User: The target is a cupin domain-containing protein from Aeribacillus, possibly just one domain of it. What chemical problem does its surface pose for this minibinder?

Target sequence: MKEISEQIKKSPEKTTRQYFVGQLSRPQTLPYIEGDKLEIGITSYGDFKGELPHYHTQSYEYQYIISGKTEYFDVETGELYTFQKGDFYVTPPGIKYAQRSQPGTVIFLLKRPRGMIK

Starting binder: MKELIVVRGEEMDKSYLEDLKEAYRRVGGVEDIPIERVIASISGLSDEDLERHLAVLIFIERLDSDLSEEVREEILEAMKLIAYVLELREEERR

Folding the sequences together gives this model.
Amino acid sequence: MKEISEQIKKSPEKTTRQYFVGQLSRPQTLPYIEGDKLEIGITSYGDFKGELPHYHTQSYEYQYIISGKTEYFDVETGELYTFQKGDFYVTPPGIKYAQRSQPGTVIFLLKRPRGMIK
Amino acid sequence: MKELIVVRGEEMDKSYLEDLKEAYRRVGGVEDIPIERVIASISGLSDEDLERHLAVLIFIERLDSDLSEEVREEILEAMKLIAYVLELREEERR
């Protein structure tokens, strides 16, 4: 309701993730297409958000910057990338990285398991 | 598999129109999808962002030639969802 939105005009800063396709381990309040081969979704950063270094053992992550800016640090090579609107990158399994995004950043994500190739 | 793959926006833009055309060709037409799932899932994105998503999905398929048929089918379902939303928005505007 429009009236309710005025009461939250100072919405709490938050990072939200919404999946279009996937099989979620936790309930999502918004509807999505249930699928078990991949995850497709969008992450919206309402506040400055950093993540500790991590890696995926089984997944490829394809990311496209819809808006904003994110910094991506490859821990093993020491390389720092800045990605901005229009940029695309793929993180293969096993890469250890840290990432932090500016407020207003929106990132498209497609994530698939390694074994889905053969 | 040890390396980050990076494609900057200038390179992404080179194939945008062809990838978008291919996405629409693959979708073919609007299919029945639960409207509440569609509206809630992508209601915050512009038409331009949605079309860019269509092109990016095609780009992913071209980049990763070894995707299984099952993964390609789920990508197609996502493209159909996005195309359906775009058609609904068009209907609202006439």

Model: The binder has to cover β-strands rich in aromatic and aliphatic side chains, bordered by charged loops, without stranding polar groups away from water. The starting design pairs a short strand with the target's backbone at F88 and V90 and lays helices across the neighboring surface. All structures and binding effects described here come from prediction, not measurement.

User: What does V56→F do, in the binder's third helix?

Model: This mutant ranks lower than its parent. Valine already rests against the target's Y64, F88 and F108. Phenylalanine keeps these and reaches L109 and L110, but the binder's R37 and H53 lose their packing on the target's P31 and I66. The ring may be too bulky to fit without shifting its neighbors.

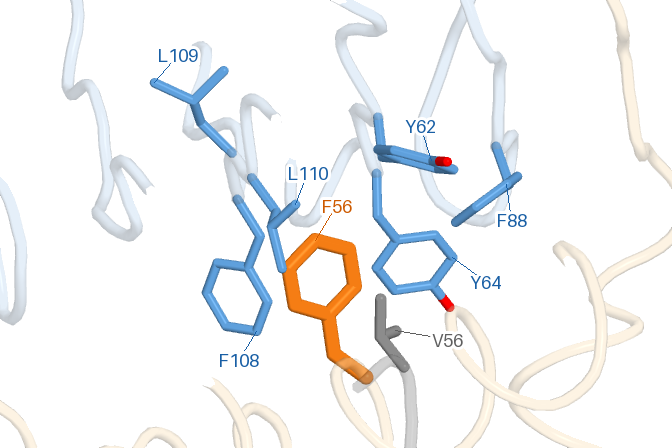
V56→F near the target's Y64, F88, F108 and L110, with the old side chain gray, the new one orange and target residues blue. The close-ups each come from a single predicted structure, whose polar contacts are dashed; the text goes by what most predictions agree on, which may be fewer bonds.

User: And L63→A, further along that helix?

Model: Predicted affinity is far lower, and no reliable bound arrangement emerges. Leucine lies against the target's F88. Alanine is probably too short to cover that ring or support the surrounding binder side chains.

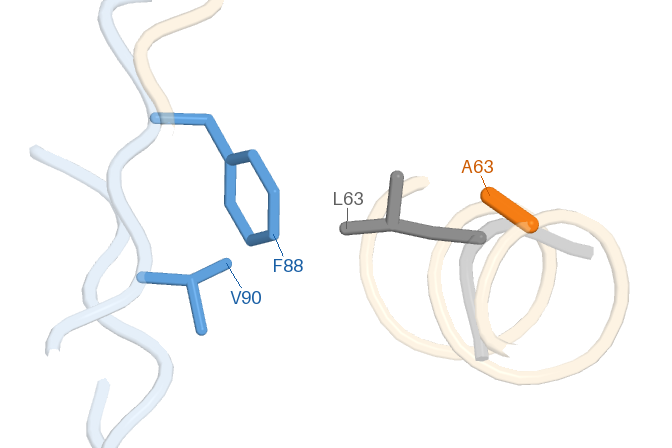
L63→A beside the target's F88 and V90.

User: How about A78→D in the fourth helix?

Model: It ranks far lower, and the model cannot place the binder with confidence. Alanine only grazes the target's V21 and I40. A carboxylate in that nonpolar space would likely give up water and find no partner, so even a light contact can restrict what fits.

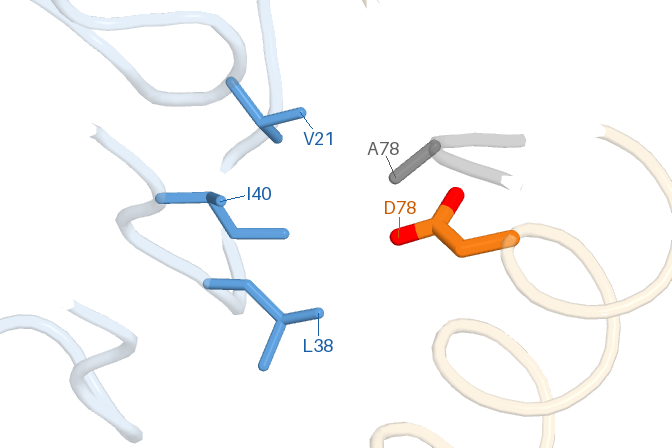
A78→D with the target's V21, L38 and I40.

User: What happens with V38→A in the second helix?

Model: Predicted affinity is higher, and this mutant becomes the parent. Valine has no consistent target contact, and alanine just brushes the target's P31. Elsewhere, the binder's D64 gains packing on the target's Y62. These contacts do not clearly explain the gain, though alanine may favor the helix better than β-branched valine.

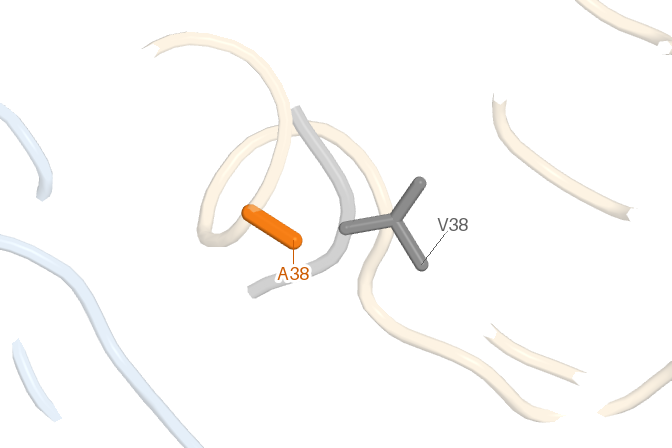
V38→A, with no target residue close enough to be drawn.

User: What about R52→E in the third helix?

Model: The mutant ranks far lower. Glutamate both packs against and hydrogen-bonds to the target's Y64, just as arginine does. However, the binder's D66 and S68 lose backbone hydrogen bonds to the target's K118 and M116, and its V71 leaves M116. Losing the long, positive side chain may unsettle the binder's seating, but the local contacts do not show why.

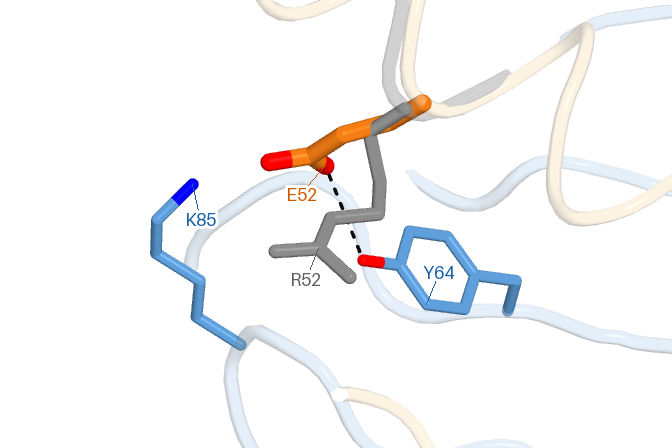
R52→E near the target's Y64 and K85.

User: And L4→Q, just before the binder's strand?

Model: Predicted affinity falls a long way, with no dependable model of the complex. Leucine nestles among the target's Y72, Y81 and Y89. Glutamine is of similar size, but its amide probably suits that aromatic pocket much less than a hydrocarbon does.

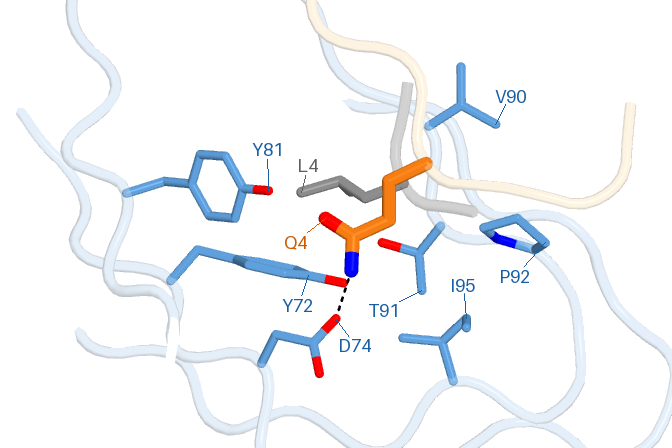
L4→Q with target residues including Y72, Y81 and V90.

User: How do R8→E, L67→Y and L81→M fare together?

Model: They rank far lower, leaving the binder's placement uncertain. In the parent, R8 forms a salt bridge with the target's D87, hydrogen-bonds to the T82 backbone and lies against F83. The binder's L67 and L81 touch the target's R112 and F20, respectively. Glutamate could repel D87, but no single change can be assigned the loss.

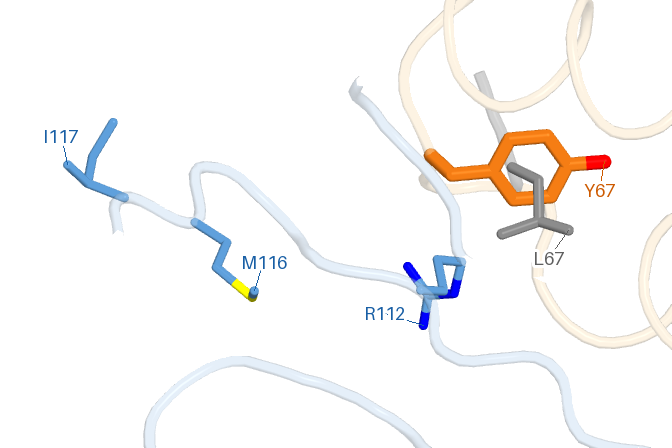
L67→Y beside the target's R112, M116 and I117.

User: What of V6→L, M12→E and D64→I?

Model: This combination has far lower predicted affinity and no trustworthy bound structure. The parent's V6 touches the target's Y81 and F83, its M12 covers Y64 and F88, and its D64 hydrogen-bonds to Y62 and forms a salt bridge with R112. The mutant alters the strand's shape, brings charge to an aromatic patch and removes polar links. Any of these could contribute.

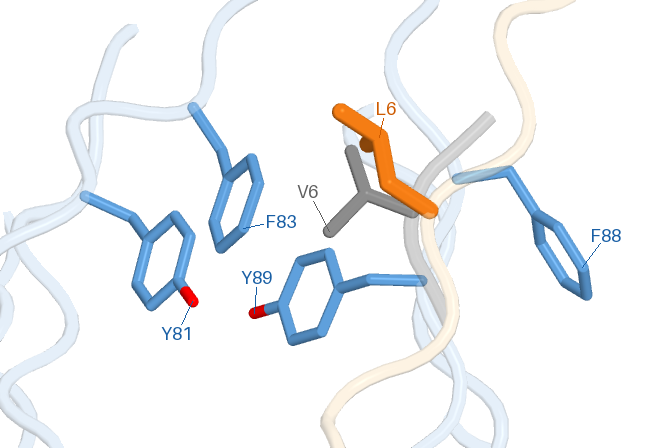
V6→L among the target's Y81, F83, F88 and Y89.

User: What does H53→M do in the third helix?

Model: It ranks higher and is carried forward as the parent. Histidine contacts the target's F20 and F108, while methionine keeps both and also reaches the target's I42 and I66. A flexible, nonpolar chain plausibly fills this greasy hollow better than a rigid, polar ring.

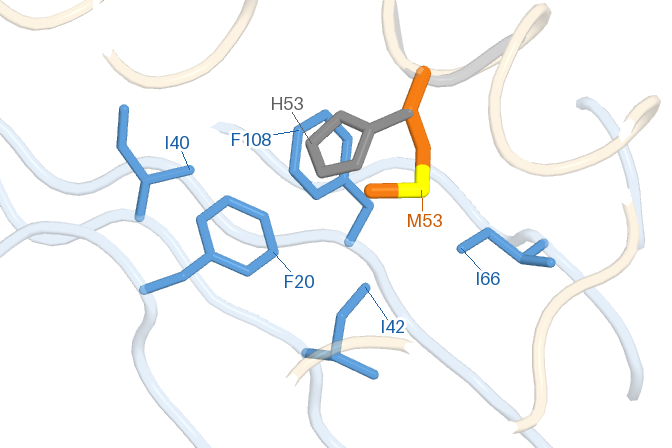
H53→M with the target's F20, I40, I42, I66 and F108.

User: And E74→Q in the fourth helix?

Model: Predicted affinity is about the same, so the parent stays. Glutamate hydrogen-bonds to the target's backbone at D36, K37 and L38, but lies near the like charge of D36. Glutamine gives up those bonds and rests against V21 and L38. Relief from repulsion may offset the lost bonds.

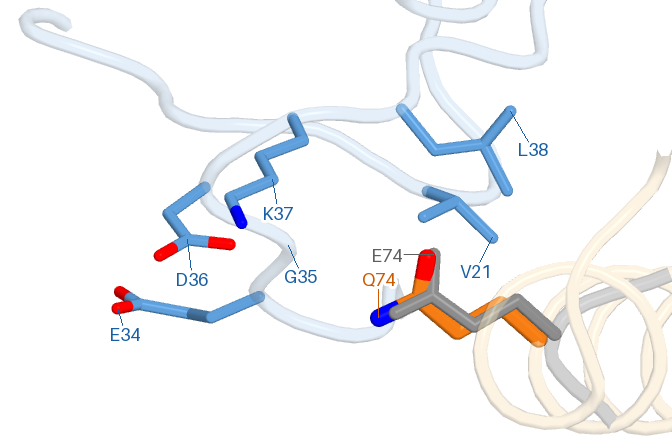
E74→Q near the target's V21 and its loop from E34 to L38.

User: Does E3→K, near the binder's N-terminus, make a difference?

Model: The ranking hardly moves. Glutamate skims the target's V90, P92 and I95, and lysine skims just P92 and I95. Neither has a charged partner on the target, which may be why the reversal is tolerated.

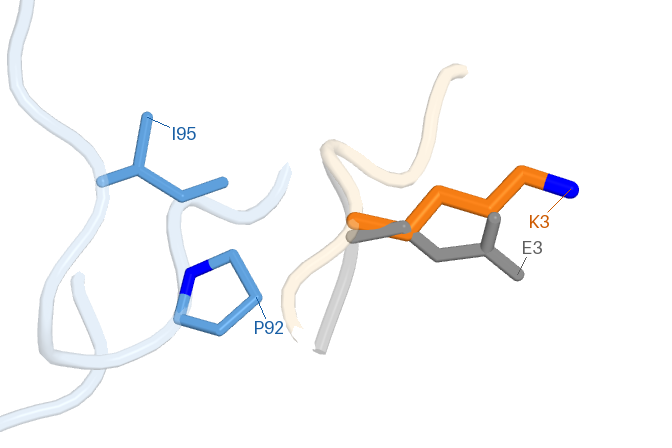
E3→K beside the target's P92 and I95.

User: How does S41→V fare in the second helix?

Model: It ranks level with the parent. Serine touches the target's F20 and hydrogen-bonds to the P31 backbone. Valine keeps only the F20 contact, so that bond seems dispensable, or is offset by a more nonpolar side chain.

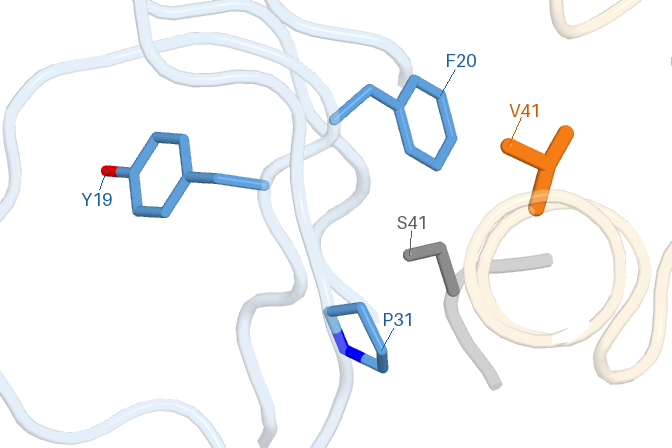
S41→V with the target's Y19, F20 and P31.

User: What about D66→G, in the loop after the third helix?

Model: Predicted affinity is essentially unchanged. Aspartate leans on the target's I117 and shares a backbone hydrogen bond with K118. Glycine loses the packing but keeps the bond, which needs no side chain.

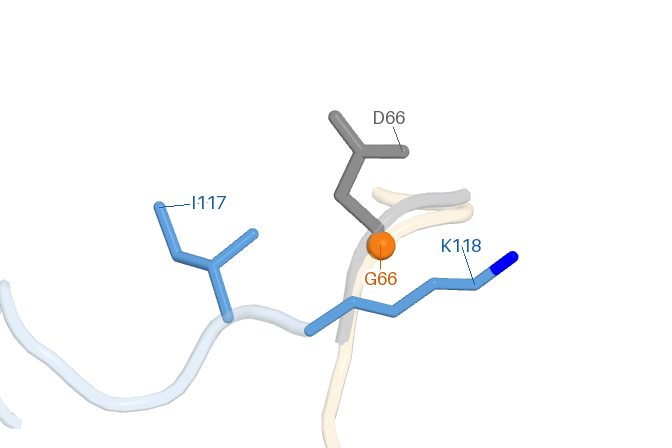
D66→G beside the target's I117 and K118.

User: And A40→V with R52→F and L81→F?

Model: The mutant ranks far lower. At binder position 40, packing on the target's L30 and P31 dwindles to a graze. F52 still touches the target's Y64, and F81 keeps leucine's contacts with F20 and I33. The binder's M53 loses the target's I66, and its D66 and S68 lose their backbone bonds. Added bulk may shift the helices, though R52 is again missing and the causes cannot be separated.

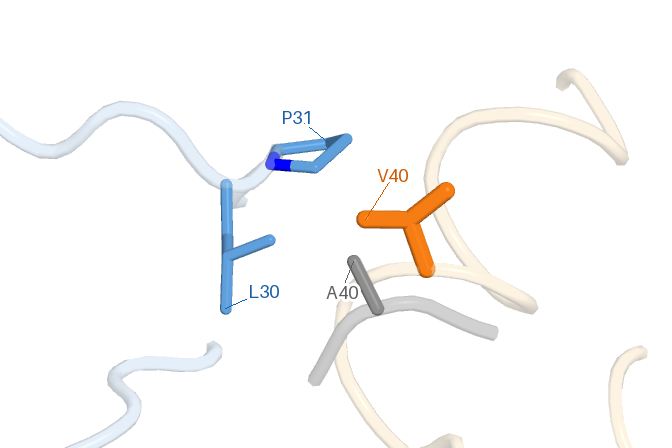
A40→V with the target's L30 and P31.

User: What does D66→E give?

Model: There is no appreciable change in predicted affinity. Glutamate forms a salt bridge with the target's R112 in place of aspartate's contacts with I117 and K118, and the binder's S68 loses its backbone bond to M116. The new ion pair may only make up for what is lost.

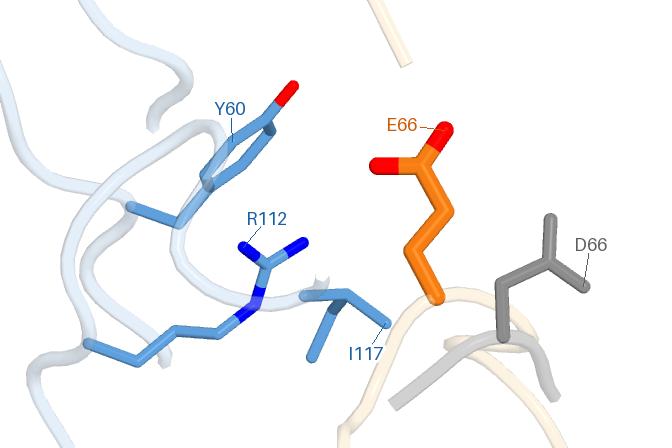
D66→E near the target's Y60, R112 and I117.

User: How about L4→I, L63→Q and E74→F?

Model: Together they rank about even with the parent, which is retained. I4 stays in the target's aromatic pocket, exchanging Y89 for F83. Q63 has no lasting target contact, whereas leucine touches F88. F74 trades glutamate's hydrogen bonds for packing across the target's V21, I33, E34, G35 and L38.

Gains and losses may cancel. Still, contact between position 63 and F88 is not indispensable here, so the alanine result may reflect lost bulk within the binder.

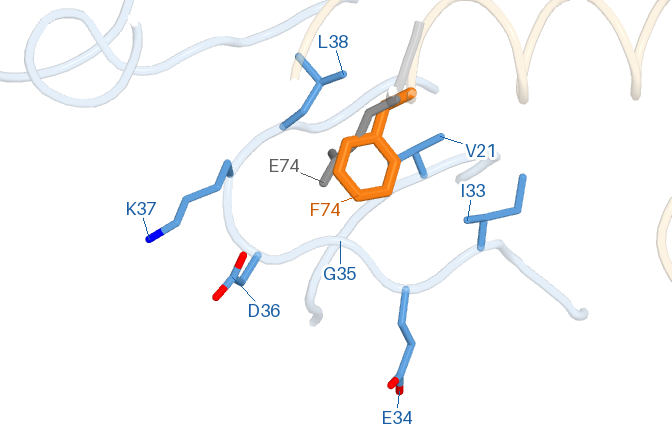
E74→F with the target's V21 and its loop from I33 to L38.

User: And D66→H?

Model: Predicted affinity stays much the same. Histidine drops the packing on the target's I117 and preserves the backbone bond to K118. With glycine, glutamate and histidine all comparable to aspartate, this side chain appears to matter little.

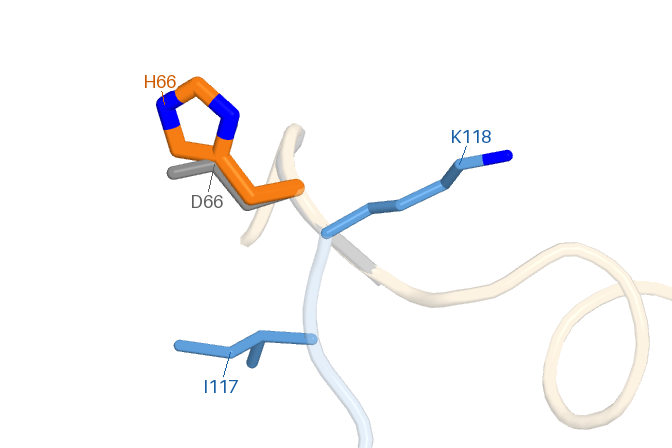
D66→H beside the target's I117 and K118.

User: What happens with K2→S, L4→I and R52→L?

Model: This mutant ranks lower. Lysine lies against the target's P92, which serine only brushes. I4 keeps leucine's aromatic partners and adds F83, while L52 scarcely reaches the target's Y64. The binder's M53 also loses the target's I66. Every mutant lacking R52 ranks lower, which makes that change a suspect, although it is not isolated here.

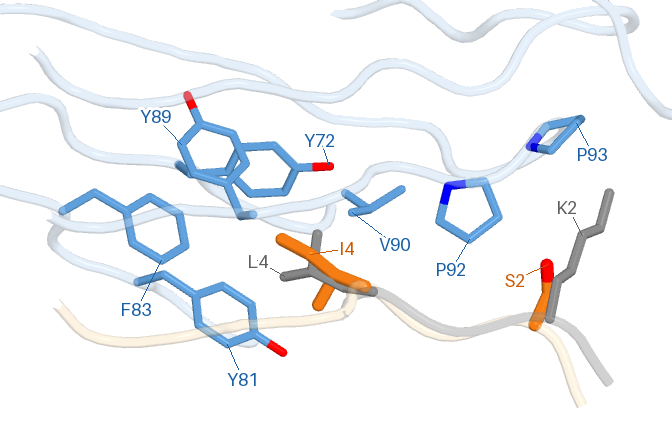
L4→I and K2→S with target residues including Y72, Y81, F83, Y89 and P92.

User: And K2→D with I5→V and S68→I?

Model: Predicted affinity is higher, making this mutant the parent. D2 touches the target's P92 more lightly than lysine does, and V5 preserves isoleucine's packing and backbone bond with V90. I68 keeps serine's backbone bond to the target's M116 and adds packing on M116, I117 and K118, while the binder's R37 and S41 lose contacts around P31 and F20. The added nonpolar cover is a plausible source of the gain, but the three changes share the result.

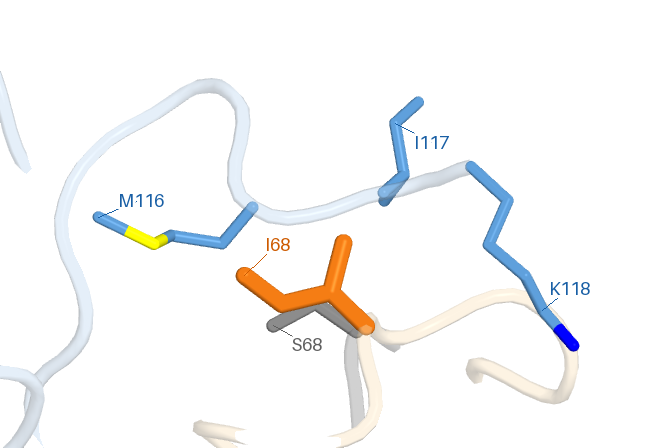
S68→I against the target's M116, I117 and K118.

User: Which design comes out best overall?

Model: The one carrying V38→A, H53→M, K2→D, I5→V and S68→I. It ranks far higher than the starting design, and its interface is predicted with confidence.

Final binder: MDELVVVRGEEMDKSYLEDLKEAYRRVGGVEDIPIERAIASISGLSDEDLERMLAVLIFIERLDSDLIEEVREEILEAMKLIAYVLELREEERR

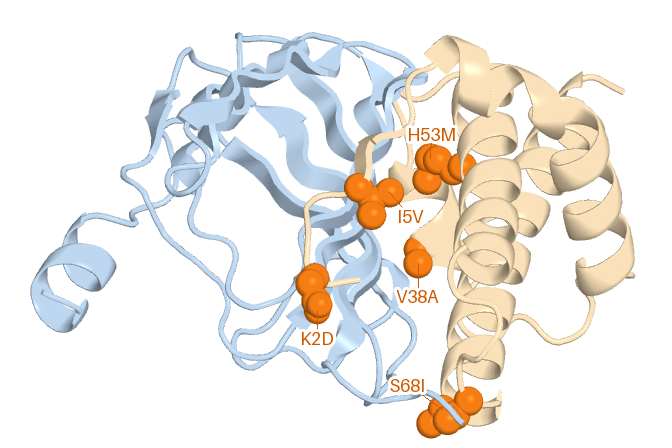
The final complex, with the target pale blue, the binder pale orange and side chains that differ from the start as orange spheres.

User: So what does this target want from a binder?

Model: The predictions favor a paired strand beside well-fitted nonpolar side chains. Binder positions 5 and 7 hydrogen-bond to the target's backbone at V90 and F88, and position 4 suits leucine, or probably isoleucine, among the target's tyrosines. The binder's M12, V56, F59, I60 and L63 gather around the target's F88. Methionine at 53 fills the hollow formed by the target's F20, I42, I66 and F108. Alanine is preferred to valine at 38, and isoleucine at 68 may help by covering the target's M116 to K118.

Among polar residues, the predictions favor keeping the binder's R52 by the target's Y64. The binder's R8 and D64 pair with the target's D87 and R112, though neither is changed alone. Binder positions 3, 41, 66 and 74 tolerate the alternatives tried.

What the predictions disfavor is an amide at 4, negative charge at 52 or 78, a bulky ring at 56, and trimming 63 to alanine.